# Substitutions in a nanobody interface against a HigA family antitoxin

The target was a HigA family addiction module antitoxin from Gammaproteobacteria, possibly a single domain of the full protein. HigA proteins are the antitoxin halves of bacterial toxin–antitoxin pairs.

Target sequence: MFTLANPMHPGAFLKEAYMDPMDIKVTQLADKMGVSRSSVSRLVTGKSDLSYEMALRLAKVFKRSASGWMNLQTAYGLYQAKQKLELESI

The binder was a nanobody, a single antibody domain that contacts its target mainly through three loops, CDR1, CDR2 and CDR3. Residues in both chains are numbered sequentially along the sequences shown.

Starting nanobody: QVQLVETGGGLVQAGGSLRLSCAASGNIVSFYFVGWFRQAPGKQRELVAAIINNSFANYADSVKGRFTISRDNTKGSVYLQMNSLKPEDTAVYYCAARLRIQGLPRKLYWGRGTQVTVSS

In silico complex, binder last:
């Protein structure tokens, strides 16, 4: 059986693998994506999940497909849900 | 002081293979993110492959099926096996890791890079 590792929040991955290496700040990314600064801030600090719309907007800015972005959210969300279900099963 | 050191770059013919290695120095407590990036002249640095929190490897679409990232937790080393190399893979390859050193906060560290040149 395949066991999910503790995956990074997709917003943290965005910051670590894309924004920081390219020296892109929250305000600059918000401009490039056409969204509010607060939307980007909540994403990169892990305060919101990555939505389908945001994944499509990210794919227009970076060399990573929208499905590639959503795979990160899926891994993160399934891990969180599995931890919750395991606690409830005990 | 933490240093990441890349080795294994060089000149190779198209269709060939190279294996890059990244070694970290220091008293590392934990790894949160390890990855390989590349930057060709006149282009932005781009993600090639990464391992996040011991999760599945993540690859750029352009390298899927040709490159493999791996980690030796015993040695604290990260590798990038590059097969079926193409001229468009020519770039400086950088190792990067977000990690914690005993007594210091978690931080992102970069290597100096190693040149990979693929000739046709």
């Amino acid at each position: 059986m395949f066991t999910l590792a503790n995956p990074m929040h997709p917003g943290a991955f965005l910051k670590e693998a894309y924004m920081d290496p390219m020296d892109i700040k929250v305000t600059q990314l918000a401009d490039k994506m056409g969204v509010s600064r607060s939307s980007v801030s909540r994403l990169v600090t892990g305060k919101s999940d990555l939505s389908y719309e945001m994944a499509l907007r990210l794919a227009k800015v970076f060399k990573r497909s929208a499905s590639g972005w959503m795979n990160l959210q899926t891994a993160y969300g399934l891990y969180q849900a599995k931890q919750k279900l395991e606690l409830e099963s005990i | 002081q933490v240093q990441l050191v890349e080795t294994g770059g060089g000149l190779v013919q198209a269709g060939g293979s190279l294996r890059l290695s990244c070694a970290a120095s220091g008293n590392i407590v934990s790894f949160y993110f390890v990855g390989w990036f590349r930057q060709a002249p006149g282009k932005q640095r781009e993600l090639v492959a990464a391992i996040i929190n011991n999760s599945f490897a993540n690859y750029a679409d352009s390298v899927k099926g040709r490159f493999t990232i791996s980690r030796d937790n015993t040695k604290g080393s990260v590798y990038l096996q590059m097969n079926s190399l193409k001229p468009e893979d020519t770039a400086v390859y950088y190792c990067a890791a977000r990690l914690r050193i005993q007594g210091l906060p978690r931080k992102l560290y970069w290597g100096r890079g190693t040149q990979v040149t693929v000739s046709s």

The structures described here were computed, not measured, and each effect on binding is likewise a calculation, drawn from how a structure prediction model judged the interface. Whether any of these nanobodies binds in reality is unknown.

## The target site and the starting interface

The site centred on a target helix running from Ala12 to Met22, which offers a greasy face (Phe13, Ala17, Pro21) beside acidic residues (Glu16, Asp20). Around it lay Pro7 and Met8 on one side and a basic loop, with Lys63 and Arg64, on another.

In the starting model, binder Phe33 in CDR1 packed on target Phe13 and Ala17, while Ile52 in CDR2 packed on Met8 and Phe13. Binder Arg98 in CDR3 formed salt bridges with Glu16 and Asp20. Framework residues contributed too: Glu46 paired with Lys63, and Phe37, Leu47 and Trp110 packed along the helix. This was the first working design.

## CDR2 and the Arg98 contact

The first variant combined p.Asn54Ser and p.Asn58Arg, both in CDR2. Asn54 had no steady contact with the target, whereas Asn58 hydrogen-bonded to target Arg64. Predicted affinity was lower, and the starting design was kept. The model did not settle on a reliable placement, so no new contacts can be read. A likely contributor is repulsion between the new arginine and Arg64, which carry the same charge.

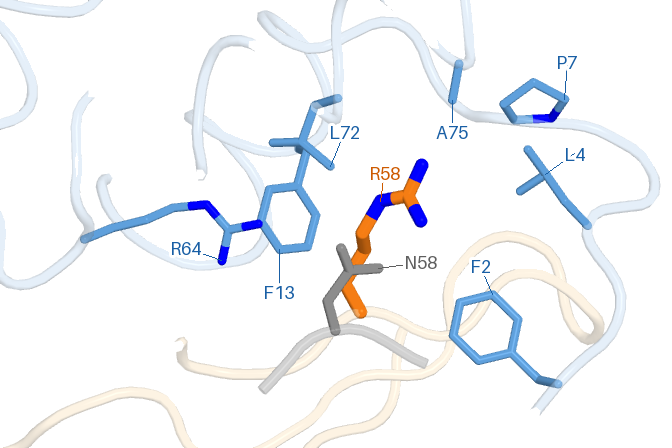
Close-up of p.Asn58Arg near target Phe13, Arg64 and Leu72, with the old side chain in gray, the new one in orange and target residues in blue. The close-ups each come from a single predicted structure, whose polar contacts are dashed; the discussion ignores those that don't recur across predictions.

The next variant carried p.Tyr32His in CDR1, p.Asn53His in CDR2 and p.Arg106Ser in CDR3. Tyr32 had grazed target Met8, Asn53 had packed on Asn6 and hydrogen-bonded to its backbone, and Arg106 had made no steady contact. Predicted binding was essentially unchanged, and the working design stayed in place. His32 lightly touched Asn6 and Met8, His53 packed on Ala5, and the salt bridge between binder Glu46 and target Lys63 disappeared. Small gains and losses may simply have offset one another.

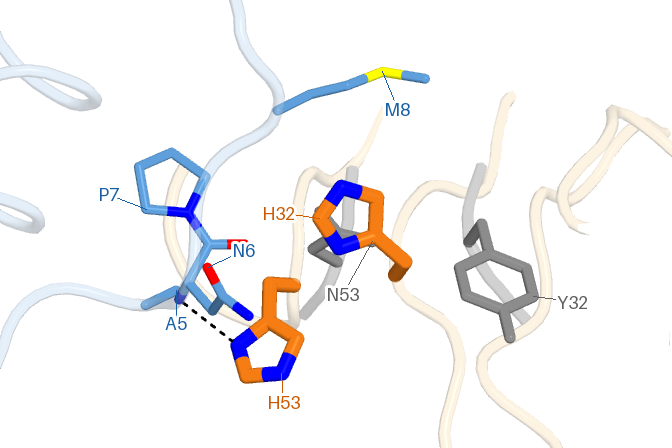
Close-up of p.Asn53His and p.Tyr32His near target Ala5, Asn6, Pro7 and Met8.

A further variant joined p.Asn54Asp and p.Phe56Tyr in CDR2 to p.Arg98Val in CDR3. Neither Asn54 nor Phe56 had a steady contact, but Arg98 held the salt bridges to Glu16 and Asp20. The variant was expected to bind about as well as the working design, which was not replaced. The nanobody shifted on the target: Tyr56 packed on Asn71 and Ala75, Val98 on Met8, and Asp54 came near Leu4. These new contacts may have compensated for the lost charge pairing.

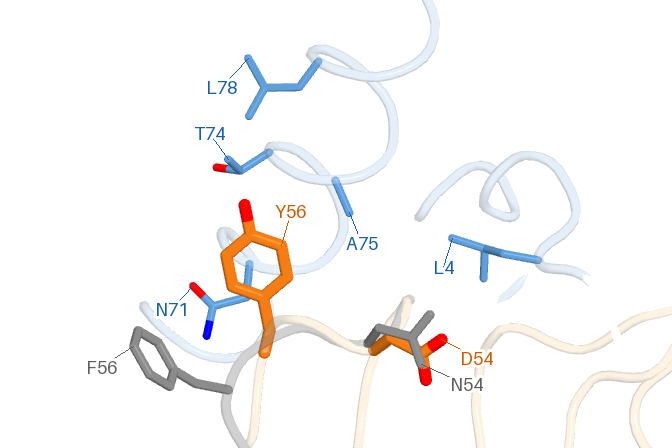
Close-up of p.Phe56Tyr and p.Asn54Asp near target Leu4, Asn71 and Ala75, with the old binder laid onto the new pose.

Arg98 was also replaced in a variant pairing p.Arg98Ser with p.Ser55Arg. Ser55 had only brushed target Ala5. Again the prediction showed no clear change, and the working design was retained. Ser98 had no steady contact and Arg55 merely grazed Asn6, but elsewhere binder Tyr32 now packed on Glu16 and Asp61 hydrogen-bonded to Ser65. Those gains may have covered the loss of Arg98's charge.

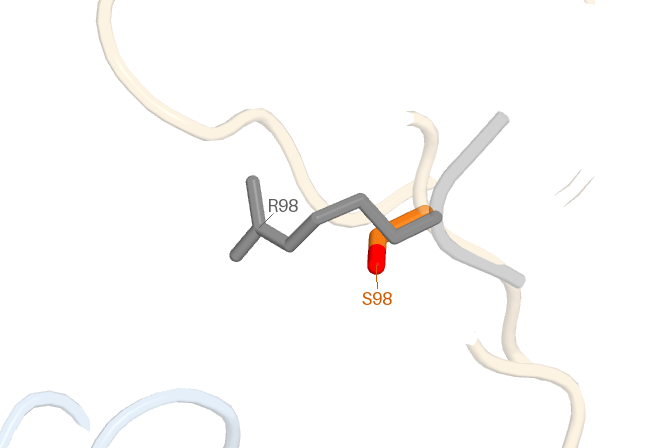
Close-up of p.Arg98Ser with the old binder laid onto the new pose; no target residue is close enough to be drawn.

The following variant held p.Ile52Val and p.Asn53Phe. Ile52 packed on target Met8 and Phe13, and Asn53 on Asn6, with its hydrogen bond to that residue's backbone. Predicted affinity was about level with the working design, which remained the reference. Val52 kept its predecessor's contacts and added Glu16, while Phe53 found no steady partner. Binder Asp61 gained a hydrogen bond to Ser65, but Phe33 no longer packed on Phe13, nor Leu47 on Ala17. The smaller valine evidently still fitted the greasy patch.

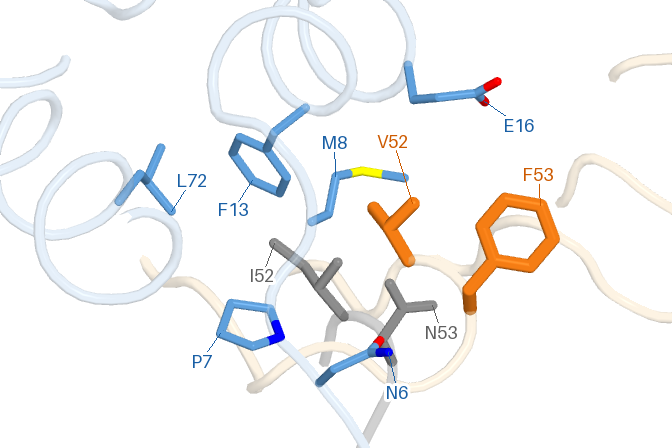
Close-up of p.Ile52Val and p.Asn53Phe near target Asn6, Met8, Phe13 and Glu16.

## CDR1 Phe33 and the CDR2 patch

Another variant combined p.Phe33Arg in CDR1 with p.Ile52Leu in CDR2. Phe33 packed on target Phe13 and Ala17, and Ile52 on Met8 and Phe13. This variant came out behind in the prediction and was set aside. Its pose was too uncertain to interpret contact by contact. Placing a charged arginine where an aromatic ring had sat against nonpolar residues is a plausible cause, although the leucine was changed in at the same time.

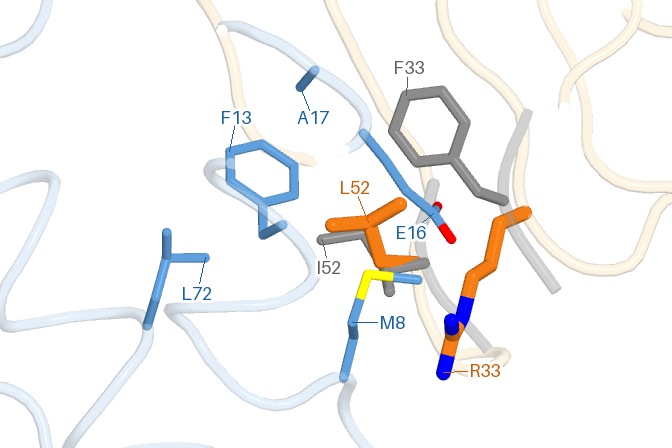
Close-up of p.Ile52Leu and p.Phe33Arg near target Met8, Phe13 and Ala17, with the variant laid onto the earlier design's pose.

The substitution p.Ile52Val then returned with p.Asn53Arg. As before, Ile52 packed on Met8 and Phe13, while Asn53 held on to Asn6. This variant was expected to be a stronger binder, and both substitutions were carried forward into a new working design. Arg53 formed a salt bridge with target Glu16, Val52 packed on Met8, Phe13 and Glu16, and the pose shifted. Since valine with Phe53 had brought no clear gain, the opposite charges of Arg53 and Glu16 are the likelier source of the improvement.

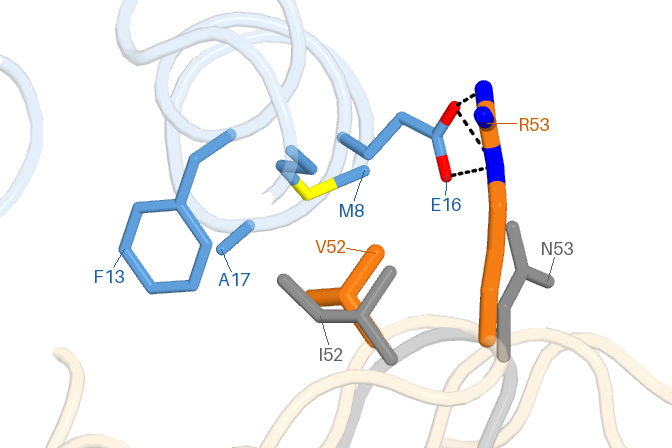
Close-up of p.Ile52Val and p.Asn53Arg near target Met8, Phe13 and Glu16, with the old binder laid onto the new pose.

On this background came p.Ser55Thr with p.Asn58Asp. Ser55 had no steady contact, and Asn58 now packed on target Phe13. Predicted binding was practically unchanged, so neither substitution was adopted. Asp58 still packed on Phe13 and added a salt bridge with Arg64, but the pairing of binder Glu46 with Lys63 and the hydrogen bond from Asp61 to the backbone of Ser65 were lost. One set of polar contacts seems to have been traded for another.

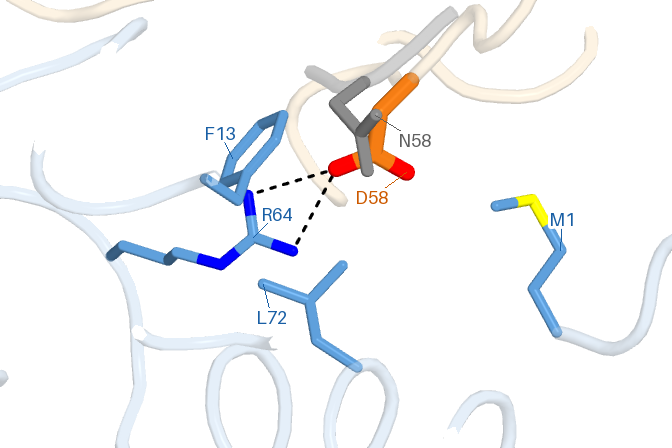
Close-up of p.Asn58Asp near target Phe13, Arg64 and Leu72.

## CDR1 and the acidic face of the helix

The next variant brought together p.Phe33Ser and p.Arg53His. In the working design, Phe33 packed on target Glu16, Ala17 and Pro21, and Arg53 formed its salt bridge with Glu16. Predicted affinity was far lower, and the working design stood. No dependable pose emerged. Serine is much smaller than phenylalanine and cannot fill the same space, which may account for part of the drop; the change at Arg53 cannot be separated from it.

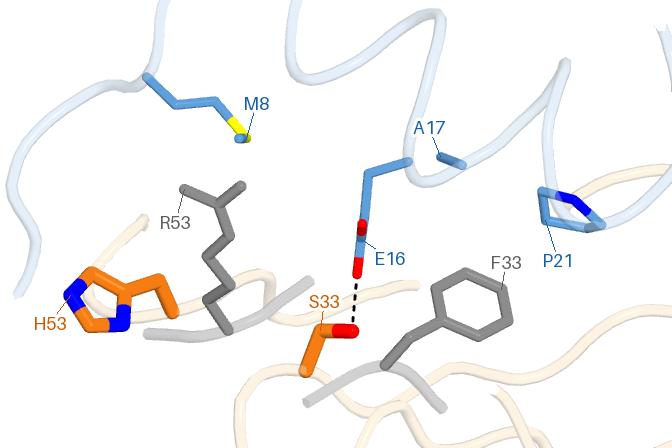
Close-up of p.Phe33Ser and p.Arg53His near target Glu16, Ala17 and Pro21.

Three substitutions followed together: p.Tyr32Phe, p.Arg53Gln and p.Arg98Tyr. Tyr32 grazed target Glu16, Arg53 paired with Glu16, and Arg98 paired with Asp20. The variant fell far behind in the prediction and was not kept. Its placement was unreliable. Removing positive charge from both Arg53 and Arg98, opposite an acidic stretch of helix, is a reasonable explanation, though the variant does not show which loss mattered more.

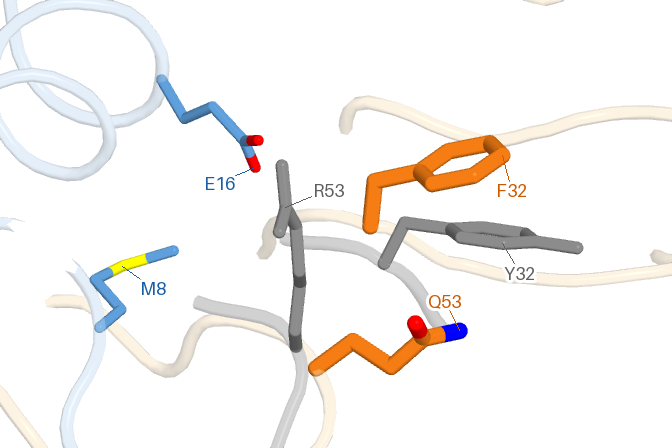
Close-up of p.Arg53Gln and p.Tyr32Phe near target Met8 and Glu16, with the variant laid onto the earlier design's pose.

A CDR1 variant paired p.Tyr32Thr with p.Phe33Gln. Tyr32 made only slight contact with target Glu16, while Phe33 packed on Glu16, Ala17 and Pro21. It was expected to be a much weaker binder, leaving the working design as it was. With the modelled pose unsettled, the new contacts are unknown. Polar glutamine is a poor stand-in for an aromatic ring against Ala17 and Pro21, which probably contributed.

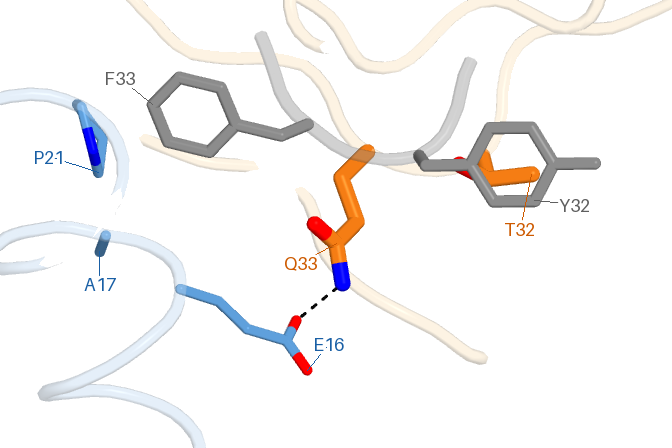
Close-up of p.Phe33Gln and p.Tyr32Thr near target Glu16, Ala17 and Pro21.

The substitutions p.Asn58Gln and p.Arg98Val were tried next. Asn58 packed on target Phe13, and Arg98 formed a salt bridge with Asp20. Predicted binding was reduced, and neither was carried forward. The model again gave no trustworthy arrangement. Valine cannot replace arginine's charge beside Asp20, a possible reason, yet p.Arg98Val had been tolerated in the starting design when other changes accompanied it.

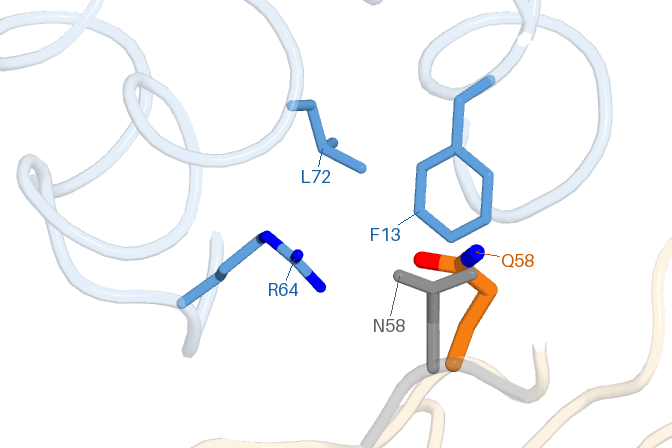
Close-up of p.Asn58Gln near target Phe13, Arg64 and Leu72, with the variant laid onto the earlier design's pose.

In another variant, p.Phe33Arg was joined by p.Phe56Asn. Phe33 packed on target Glu16, Ala17 and Pro21, whereas Phe56 only skimmed Leu4 and Ala5. Predicted affinity dropped sharply, and the working design was retained. No confident contacts could be assigned. Both substitutions removed an aromatic ring from a partly greasy surface, which may have weakened the packing.

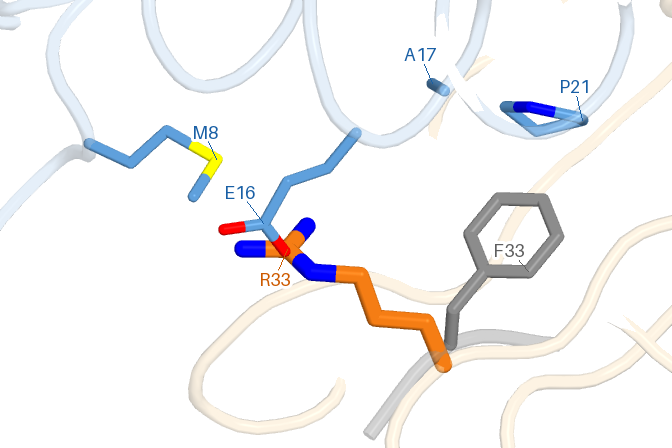
Close-up of p.Phe33Arg near target Glu16, Ala17 and Pro21, with the variant laid onto the earlier design's pose.

## CDR3 and the end of the helix

One variant united p.Tyr32Lys in CDR1 with p.Leu104Gly and p.Leu108Ser in CDR3. Tyr32 grazed target Glu16, Leu104 had no steady contact, and Leu108 packed on Pro21. This variant came out far ahead in the prediction, and all three substitutions entered the new working design. Lys32 packed on Glu16. Ser108 kept its contact with Pro21 and hydrogen-bonded through its side chain to the backbone of Asp20. Binder Phe56 now packed on Met8, Phe13 and Leu72, although the Glu46 salt bridge with Lys63 was lost. Lysine's positive charge suits acidic Glu16, but the gain cannot be assigned to any one substitution.

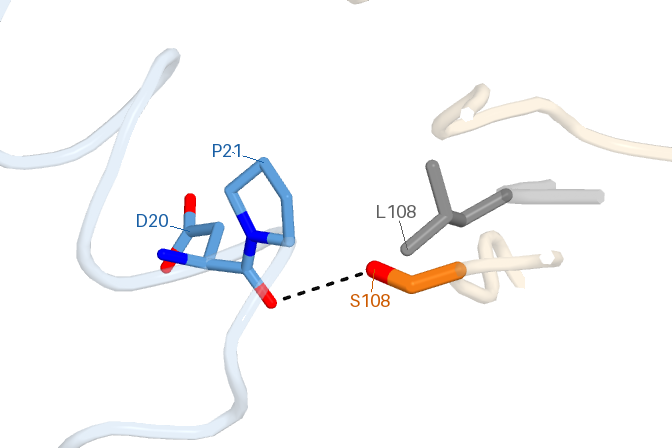
Close-up of p.Leu108Ser near target Asp20 and Pro21.

The variant after it held p.Ala57Ile in CDR2 and p.Lys107Arg in CDR3, neither original residue having a steady contact. Predicted affinity was higher, and both substitutions were carried forward. Neither Ile57 nor Arg107 gained a steady contact with the target, so the contacts do not explain the improvement.

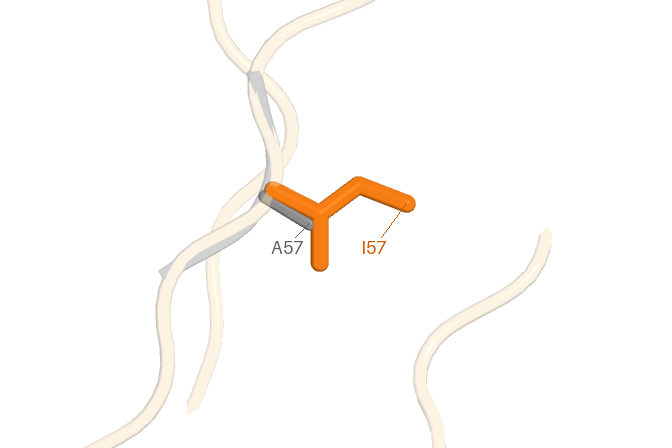
Close-up of p.Ala57Ile; no target residue is close enough to be drawn.

## The aromatic contacts and their polar neighbours

The next variant carried p.Phe33Leu, p.Phe56Leu and p.Ser108Phe. Phe33 packed on target Ala17 and Pro21, Phe56 on Met8, Phe13 and Leu72, and Ser108 on Pro21 with its hydrogen bond to the Asp20 backbone. It was expected to bind far more weakly, and the working design was unchanged. Leu33 packed on Glu16 and Ala17, Leu56 kept only Met8, and Phe108 kept only Pro21. Phenylalanine's side chain cannot form the hydrogen bond that serine made, one likely loss among several.

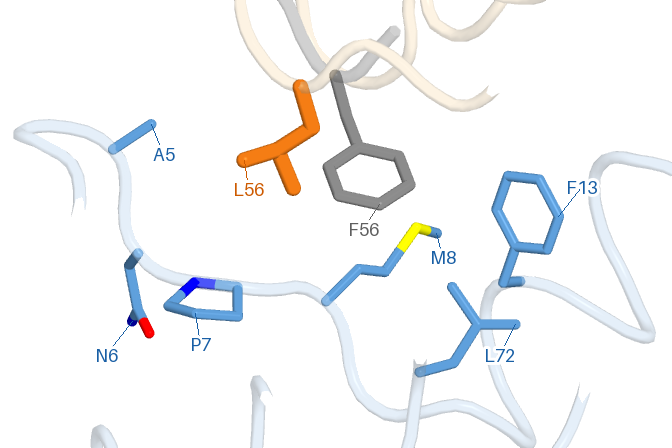
Close-up of p.Phe56Leu near target Met8, Phe13 and Leu72.

A more conservative change at the same CDR1 position, p.Phe33Tyr, was tested with p.Arg98His. Phe33 packed on target Ala17 and Pro21, while Arg98 packed on and formed a salt bridge with Asp20. The prediction put this variant behind the working design, which was kept. Tyr33 retained its predecessor's contacts, but His98 had no steady contact. Loss of the charge pair with Asp20 is therefore the more likely cause, though not an isolated one.

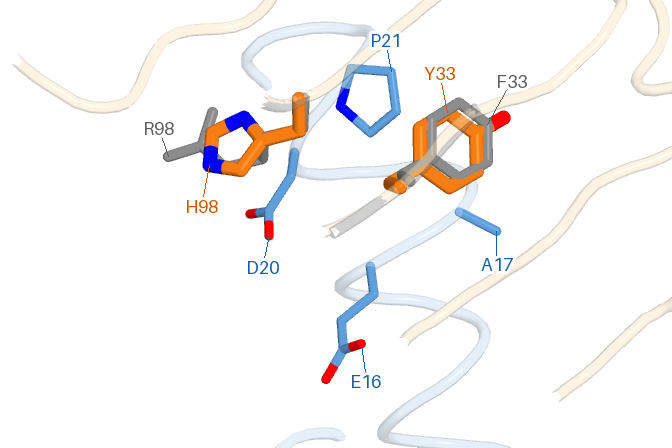
Close-up of p.Phe33Tyr and p.Arg98His near target Glu16, Ala17, Asp20 and Pro21.

Then came p.Lys32Arg, p.Phe33Leu and p.Ser108Tyr. Lys32 packed on target Glu16, Phe33 on Ala17 and Pro21, and Ser108 on Pro21 beside its Asp20 hydrogen bond. Predicted affinity was lower, and none of the three was adopted. Arg32 and Leu33 lacked steady contacts; Tyr108 packed on Asp20 and Pro21 but without the hydrogen bond. The loss of Phe33's aromatic packing may have been part of the cost.

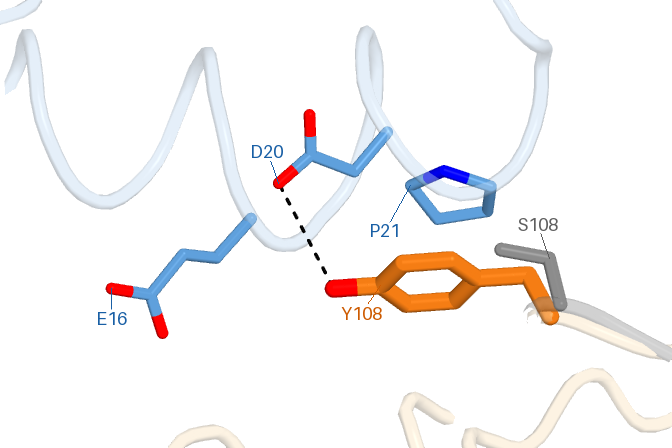
Close-up of p.Ser108Tyr near target Glu16, Asp20 and Pro21.

Finally, p.Lys32Asn was combined with p.Phe33Arg. Lys32 packed on target Glu16, and Phe33 on Ala17 and Pro21. This variant was expected to be a weaker binder, and the working design held. Asn32 had no steady contact, yet Arg33 formed a salt bridge with Asp20 and hydrogen-bonded to the backbone of Glu16. These polar gains apparently did not make up for the lost lysine charge and aromatic packing.

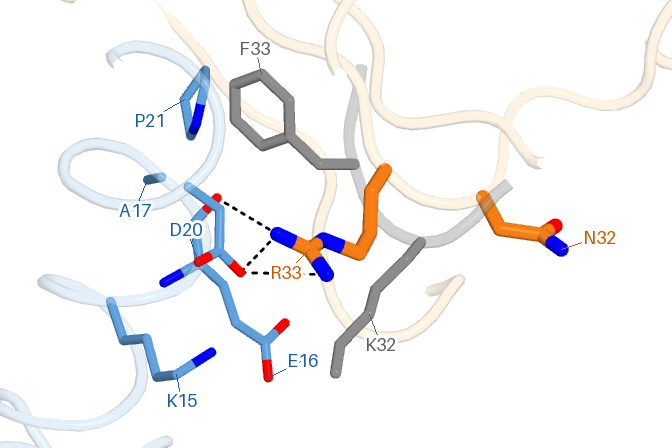
Close-up of p.Phe33Arg and p.Lys32Asn near target Glu16, Ala17, Asp20 and Pro21.

## The final interface

The best design overall was the one completed by p.Ala57Ile and p.Lys107Arg, which also carried p.Tyr32Lys, p.Ile52Val, p.Asn53Arg, p.Leu104Gly and p.Leu108Ser. Its predicted affinity was far higher than that of the starting nanobody, and its interface was modelled with confidence.

Final nanobody: QVQLVETGGGLVQAGGSLRLSCAASGNIVSFKFVGWFRQAPGKQRELVAAIVRNSFINYADSVKGRFTISRDNTKGSVYLQMNSLKPEDTAVYYCAARLRIQGGPRRSYWGRGTQVTVSS

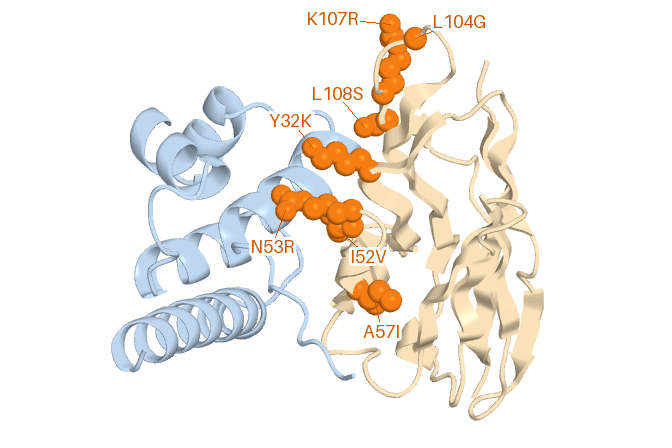
The whole final complex, with the target in pale blue, the binder in pale orange and the side chains that differ from the start as orange spheres.

## What this target wants from a binder

The predictions favor a nanobody that matches the helix's mixed character, setting aromatic and aliphatic groups against its greasy face and positive charge against its acidic residues. At position 33, phenylalanine was the best choice found: serine, glutamine, leucine and arginine all accompanied losses. Tyrosine kept the contacts, and its own effect remains unresolved. Position 52 suits a compact aliphatic residue such as valine against Met8 and Phe13. Phe56 became a useful partner for Met8, Phe13 and Leu72 in the final pose, where leucine touched less of that patch.

For charge, the clearest preference is arginine at position 53, facing Glu16. Lysine at 32 sits well beside the same residue, and its replacements by arginine or asparagine came with weaker predictions, always alongside a change at 33. Arg98 pairs with Asp20; its loss was tolerated in the starting design but coincided with weaker predictions later, so its value seems to depend on the surrounding pose. At position 108, a small polar serine that can reach the Asp20 backbone is favored over the bulky aromatics tried there.

Asn58 is best left alone or handled cautiously: aspartate was tolerated, while arginine, facing the target's Arg64, accompanied a loss. Above all, the predictions advise against giving up the ring at 33 or the positive charge facing Glu16 and Asp20. Because most substitutions were tested in combination, these are preferences to test, not settled rules.